User: The target is a protein-tyrosine-phosphatase from the Terrabacteria group.

Target sequence: MANYHELIEGKVYIGGENALLEALQEQEITDVFDLRDTGTKAEGFPEHVTRHHFPIVEDEGGQEDSVQAAIQAVTAAVNDGKTVYFHCAGGRNRTGTVATGVLLELGHAANVEEAEALAKEKRPDINIKQDMRDILKGFYSSK

Starting minibinder: MPNLSREEAEAIIADLYRQFVEVRARIKAVGPENASPEDKERSRRLVRLLNKYYPYFMLNFPGVSFDGAEDQ

Predicted complex (target, then binder):
Amino acid sequence: MANYHELIEGKVYIGGENALLEALQEQEITDVFDLRDTGTKAEGFPEHVTRHHFPIVEDEGGQEDSVQAAIQAVTAAVNDGKTVYFHCAGGRNRTGTVATGVLLELGHAANVEEAEALAKEKRPDINIKQDMRDILKGFYSSK
Amino acid sequence: MPNLSREEAEAIIADLYRQFVEVRARIKAVGPENASPEDKERSRRLVRLLNKYYPYFMLNFPGVSFDGAEDQ
């Protein structure tokens, strides 16, 4: 029911596409990472905010590079001092996958299970599918 | 040291994205279980290329994005 959530205080916000403009109105977000496989820039997207499209395809396999690219891009933006929002359509699977990876890269958790639990604590809607969990375990040495 | 202008980089990204959107539309129209192996392989290849080139373009051409809509 809540439209978007704060993953890392003052730095990282996550949600679905339906909460994007609300998050941009309420928070000082400078960079948006759109994880949908396809999708256009939202009507009313502010010109001062940078939109990055890192497509992730669900349920068809072969997304290791896609997930890695999204995690690395978000992590780099946060390390550069940016305030970010990332989303897919529903903010559940692809968003949860990238959120879990970002928490690991930034040192907020020691393993995939702990990172996923932290992400779900912030956004209960998160529901990472098995193929995405397998990708995360491949990256972070928990198989 | 980039070999491309910003305009050329934007055109490359927009073209790859256009091709990707077209193949995704074909796959979604019939459902992934009914889509040809050829379209599925093309989809995987295009999404891999888009995700490979974005970090390179972000580093070398600040403000380049899909749809060519960025003045940042």

Reply: Every structure and every statement about binding here comes from a computed prediction, not a measurement.

User: What does N51A+F66T do to the binder?

Reply: Computed binding goes up sharply, and this variant becomes the baseline. In the binder's second helix, N51 hydrogen-bonds to target S66 and the backbone of target P55, while alanine simply rests against target D65 and S66. Loop residue F66 lies against target H53 and P55, whereas threonine hydrogen-bonds to the H53 backbone. Smaller side chains may let the binder sit closer, but neither mutation can be credited alone.

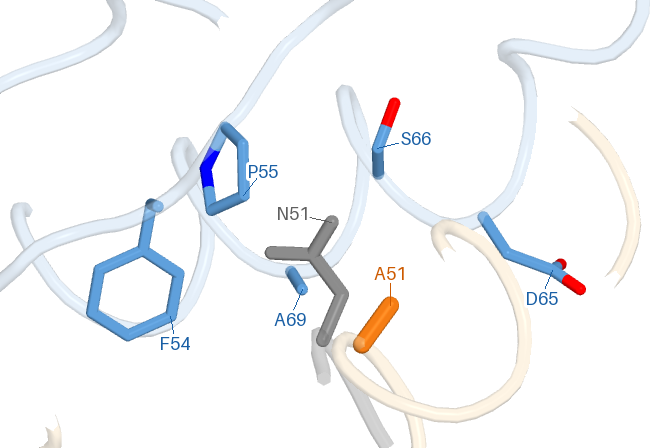
N51A is shown near target P55, D65 and S66, with the old side chain gray, the new one orange and target residues blue. Dashes in these pictures mark polar contacts in a single prediction; the text follows the consensus of the predictions, so the two can differ.

User: How about Y17L+D67Q?

Reply: It ranks about the same, so the baseline stays. In the first helix, leucine loses the tyrosine's hydrogen bond to target H53 but touches H53 and P55. In the loop, glutamine trades the aspartate's salt bridges with target K41 and R51 for contact with K41 and F45. The new packing may offset the lost polar bonds.

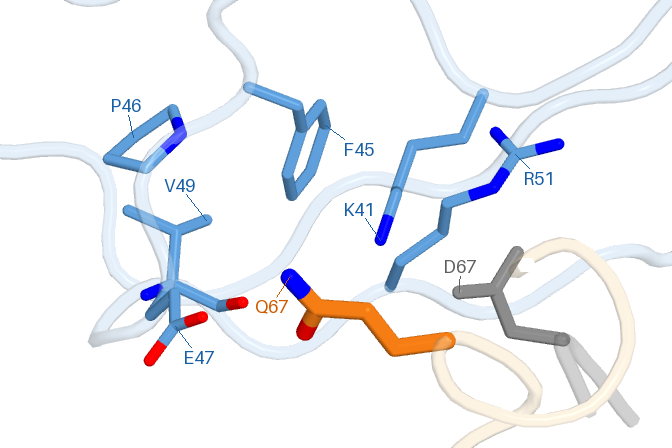
D67Q is shown with target K41, F45 and R51.

User: And binder S65D?

Reply: Computed binding is essentially unchanged, and the mutation is not kept. This loop serine only grazes target R51, while aspartate forms a salt bridge with target K41. The charges match, but an exposed ion pair may gain little over contact with water.

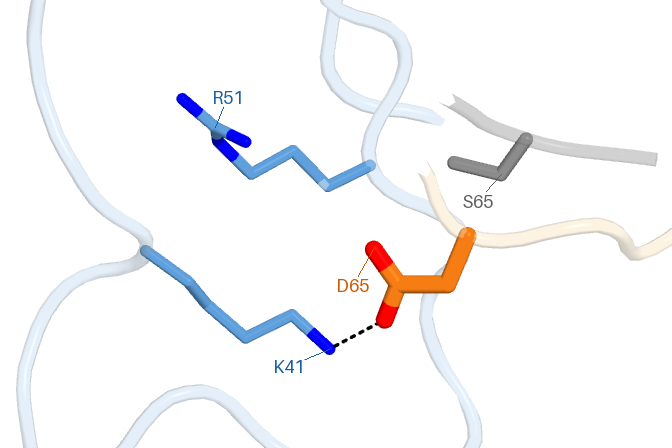
S65D appears beside target K41 and R51.

User: What about Y54A+S65D?

Reply: The pair outperforms the baseline in silico and replaces it. Alanine in the second helix gives up the tyrosine's hydrogen bond to target H52 but still touches target F54. Binder D65 pairs with target K41 and now also hydrogen-bonds to the backbone of target R51, while binder M58 reaches target F33. Since S65D alone makes no difference, the gain probably comes from removing the bulky ring, either by itself or together with the aspartate.

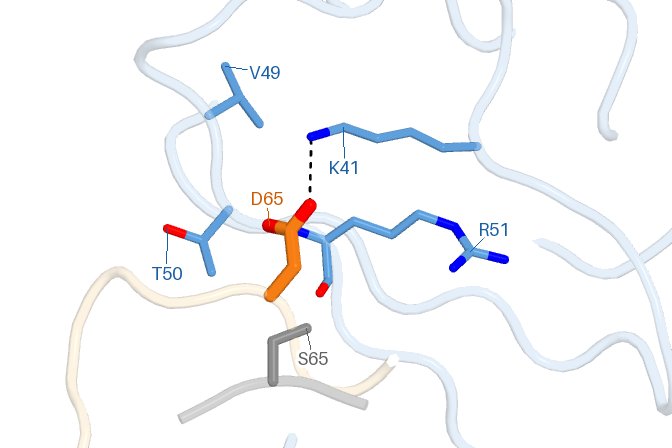
S65D is drawn among target K41, V49, T50 and R51.

User: What happens with L50E?

Reply: The ranking holds level, and the baseline is unchanged. Leucine, in the second helix, hardly reaches target P55; glutamate lies against it but finds no charged partner. This position seems peripheral enough to tolerate either.

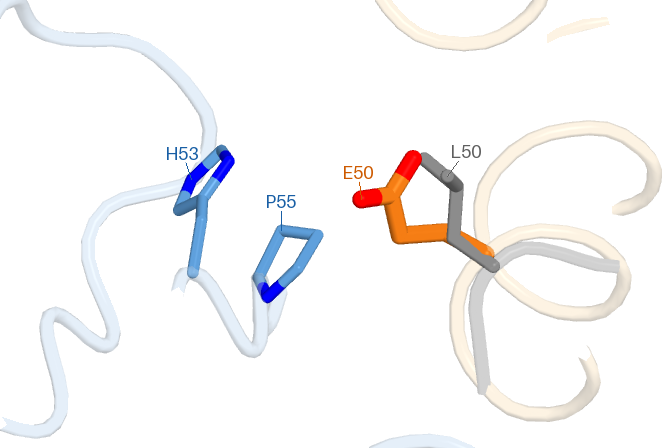
L50E is shown with target H53 and P55.

User: How does A51N+D65S fare?

Reply: It ranks far worse and is dropped. Binder N51 regains its hydrogen bonds to target S66 and the P55 backbone, but serine loses the aspartate's hold on target K41 and R51. The binder shifts, separating its A54 from target F54 and its M58 from target F33. Either reversal could be responsible, and the restored hydrogen bonds do not compensate.

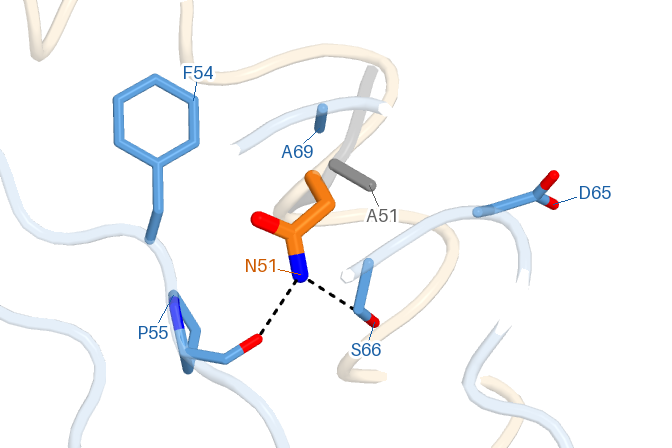
A51N is shown near target P55, S66 and A69.

User: And V47N?

Reply: Computed binding goes down, so valine stays. It sits in the second helix against target P55, whereas asparagine hydrogen-bonds to that residue's backbone and to target Q63. Binder R44 also loses its bond to the backbone of target E60. A nonpolar group probably suits the proline ring better, since an amide must shed water to fit there.

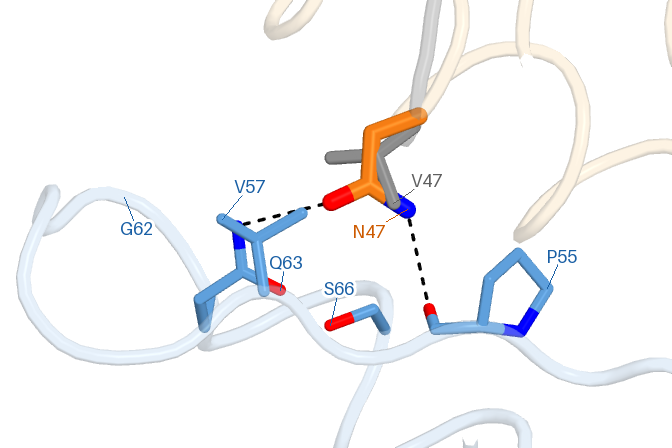
V47N appears with target P55, V57 and Q63.

User: What does K28R+R44D give?

Reply: It underperforms badly in silico and is discarded. In the baseline, K28 in the first helix forms a salt bridge with target D37 and a hydrogen bond with T38, and R44 in the second helix bonds to the backbone of target E60. The variant cannot be placed reliably, so its contacts are unknown. An aspartate near an acidic loop is the likelier culprit, though the two mutations are not separated.

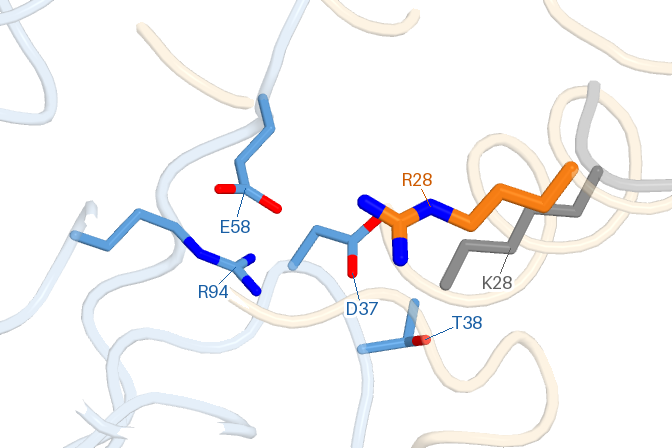
K28R is shown near target D37 and T38, with the variant laid onto the earlier design's pose.

User: What about binder P55F?

Reply: Computed binding falls steeply, and the baseline stands. This proline in the second helix touches target F54, but with phenylalanine the prediction settles on no dependable arrangement. A large, rigid ring may not fit between the target's strand and its neighboring helix.

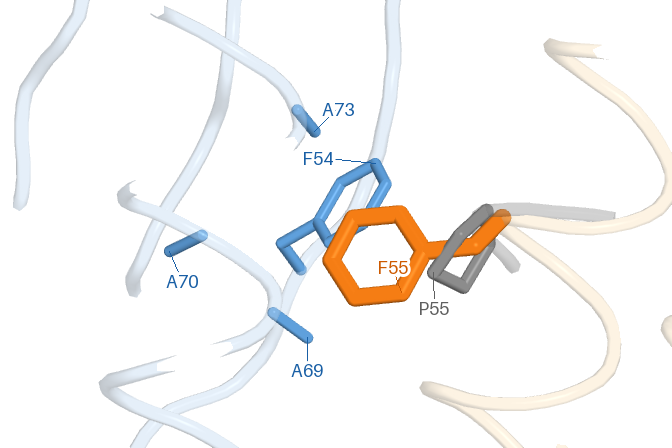
P55F is shown by target F54, A69 and A73, with the variant overlaid on the earlier design's pose.

User: How does P32T compare?

Reply: It ranks worse and is not kept. The loop proline rests against target E60, and threonine keeps that contact while adding a hydrogen bond. Far away, however, binder D65 and T66 lose their backbone-directed bonds to target R51. The local contacts do not explain the decline; proline may help hold the loop between the helices in shape.

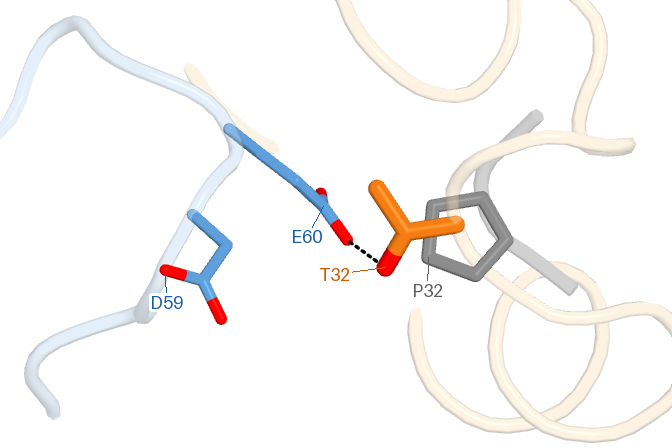
P32T is drawn with target D59 and E60.

User: And A54S?

Reply: There is no real change in silico, so alanine remains. Both side chains touch target F54, and the hydroxyl adds no bond. Together with the earlier tyrosine replacement, this suggests that small size matters more than polarity here.

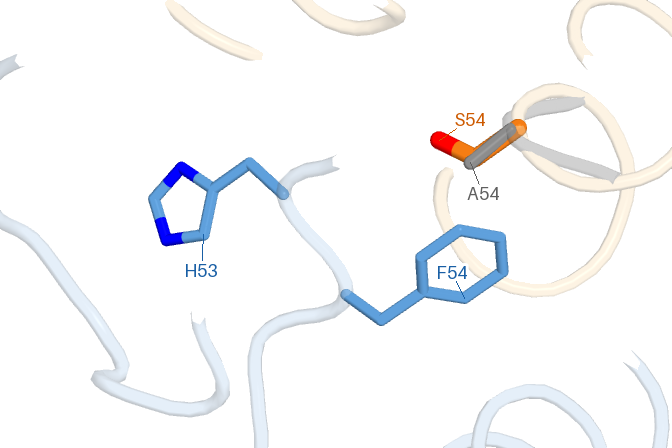
A54S appears beside target H53 and F54.

User: What comes of A51N+D65F?

Reply: The variant ranks much worse and is set aside. It gives up binder A51's contact with target D65 and the binder aspartate's links to target K41 and R51, and no trustworthy complex emerges to show what replaces them. Both variants that restore N51 do poorly, but both also remove the aspartate, so the cause stays unresolved.

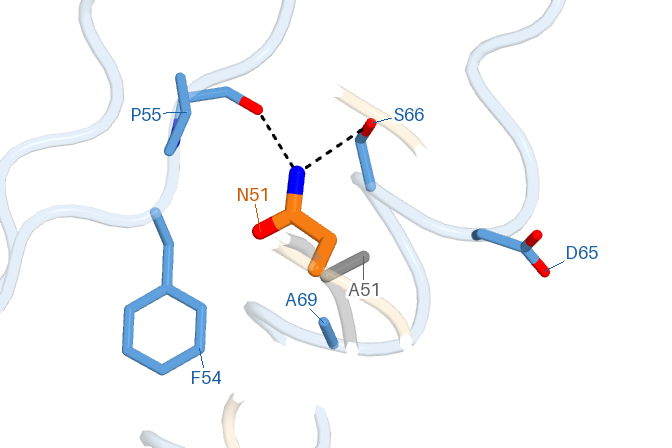
A51N is drawn with target F54, P55, D65 and S66.

User: What does R24E do?

Reply: Computed binding drops a long way, so arginine stays. From the first helix, R24 forms salt bridges with target D37 and E60 and lies along T38 and V57. With glutamate, the binder's position becomes uncertain. Putting a negative charge between these acids probably turns attraction into repulsion.

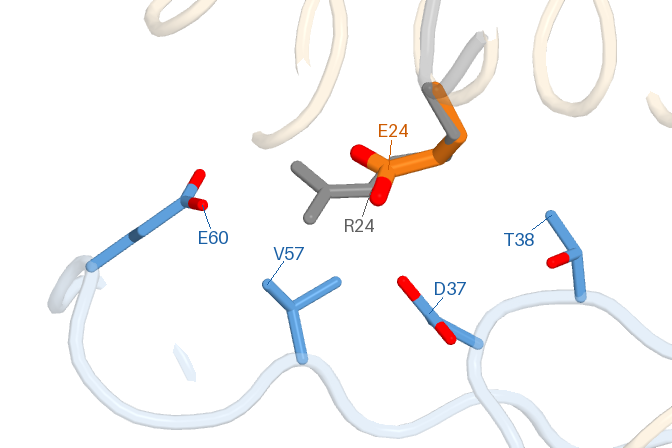
R24E is shown among target D37, T38, V57 and E60, with the variant superimposed on the earlier design's pose.

User: How about D67S?

Reply: It underperforms in silico and is not carried forward. The loop aspartate forms a salt bridge with target R51 and touches H53, while serine makes no lasting contact. Binder D65 loses its grip on R51 too. Glutamine is tolerated here alongside Y17L, so the problem may be serine's short reach as well as the missing charge.

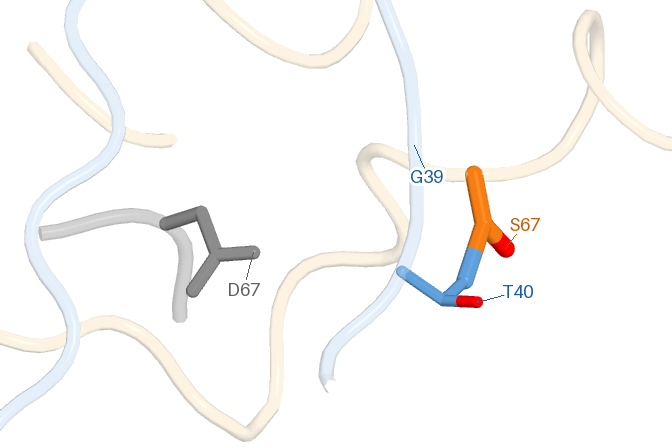
D67S is shown near target G39 and T40, with the old binder laid onto the new pose.

User: And binder P55L?

Reply: Computed binding goes up, making this the new baseline. Where proline touches target F54, leucine reaches Q72 and A73 on the target's helix. Binder M58 gains contact with target A77, although binder R48 loses its salt bridge with target D65. Leucine suits a helix and is less bulky than phenylalanine, which may let it fill a space that the aromatic ring cannot.

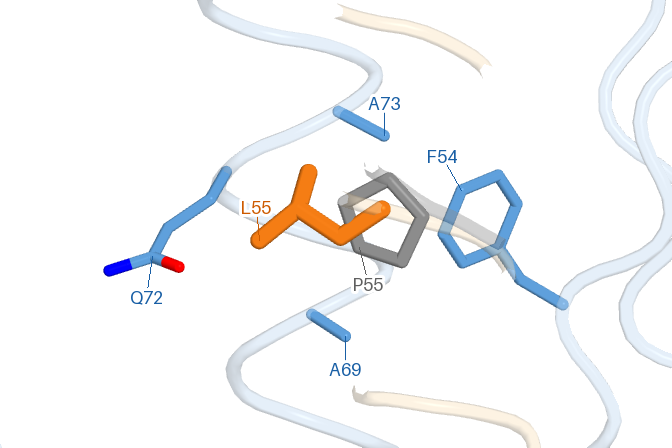
P55L appears with target F54, A69, Q72 and A73.

User: What happens with T66D?

Reply: It ranks far worse, and threonine is retained. In this baseline, the loop threonine only brushes target R51; aspartate holds no steady contact, and the binder adopts a different pose. So faint a contact does not explain the loss. Another negative charge between binder D65 and D67 may distort the loop.

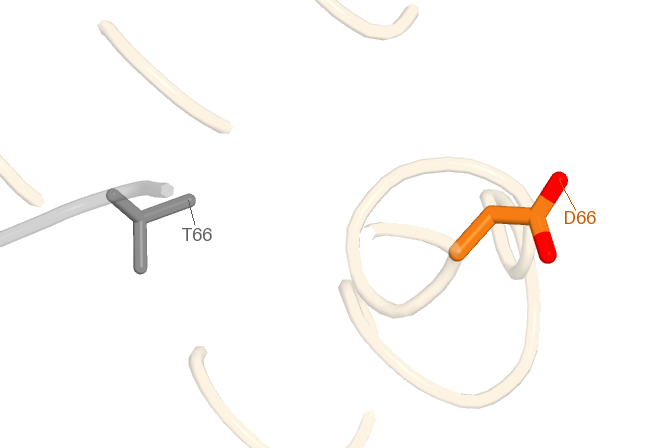
T66D is shown with the old binder laid onto the new pose and no target residue close enough to draw.

User: Which design comes out best, and what does this target want?

Reply: The best carries N51A+Y54A+P55L+S65D+F66T. It ranks far better than the start, and its interface is predicted with confidence.

Final sequence: MPNLSREEAEAIIADLYRQFVEVRARIKAVGPENASPEDKERSRRLVRLLAKYALYFMLNFPGVDTDGAEDQ

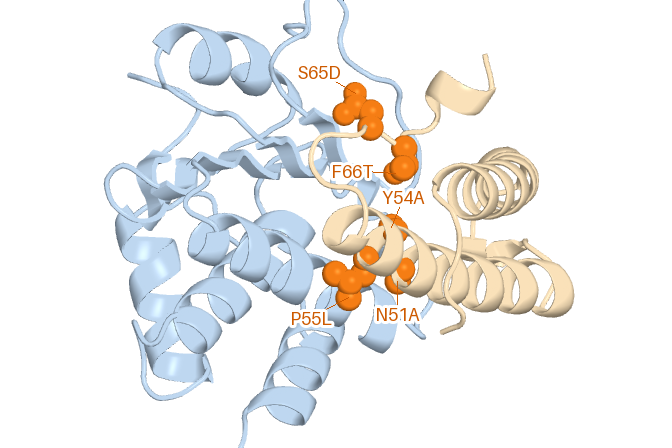
The final complex shows the target in pale blue, the binder in pale orange and the side chains that differ from the start as orange spheres.

The predictions favor positive side chains facing the target's acidic loops. Binder R24 bridges target D37 and E60, supported by binder K28 and R44. Nearby, binder F20 covers target P55 and V57, and proline is preferred to threonine at binder position 32.

Along the second helix, they favor mostly compact, nonpolar side chains: valine at 47 against target P55, alanine or serine at 54 against target F54, and leucine at 55 against target Q72 and A73. Binder M58 spans target F33, F54, A73 and A77. Alanine at 51 accompanies the better designs, though its effect is never isolated.

In the binder's tail loop, the favored arrangement is aspartate at 65 and 67, facing target K41 and R51, with threonine between them.

The predictions disfavor an acid at binder position 24 or 66, and probably at 44, as well as phenylalanine at 55 and serine at 67. They also argue against trading nonpolar fit for extra hydrogen bonds, as asparagine does at 47.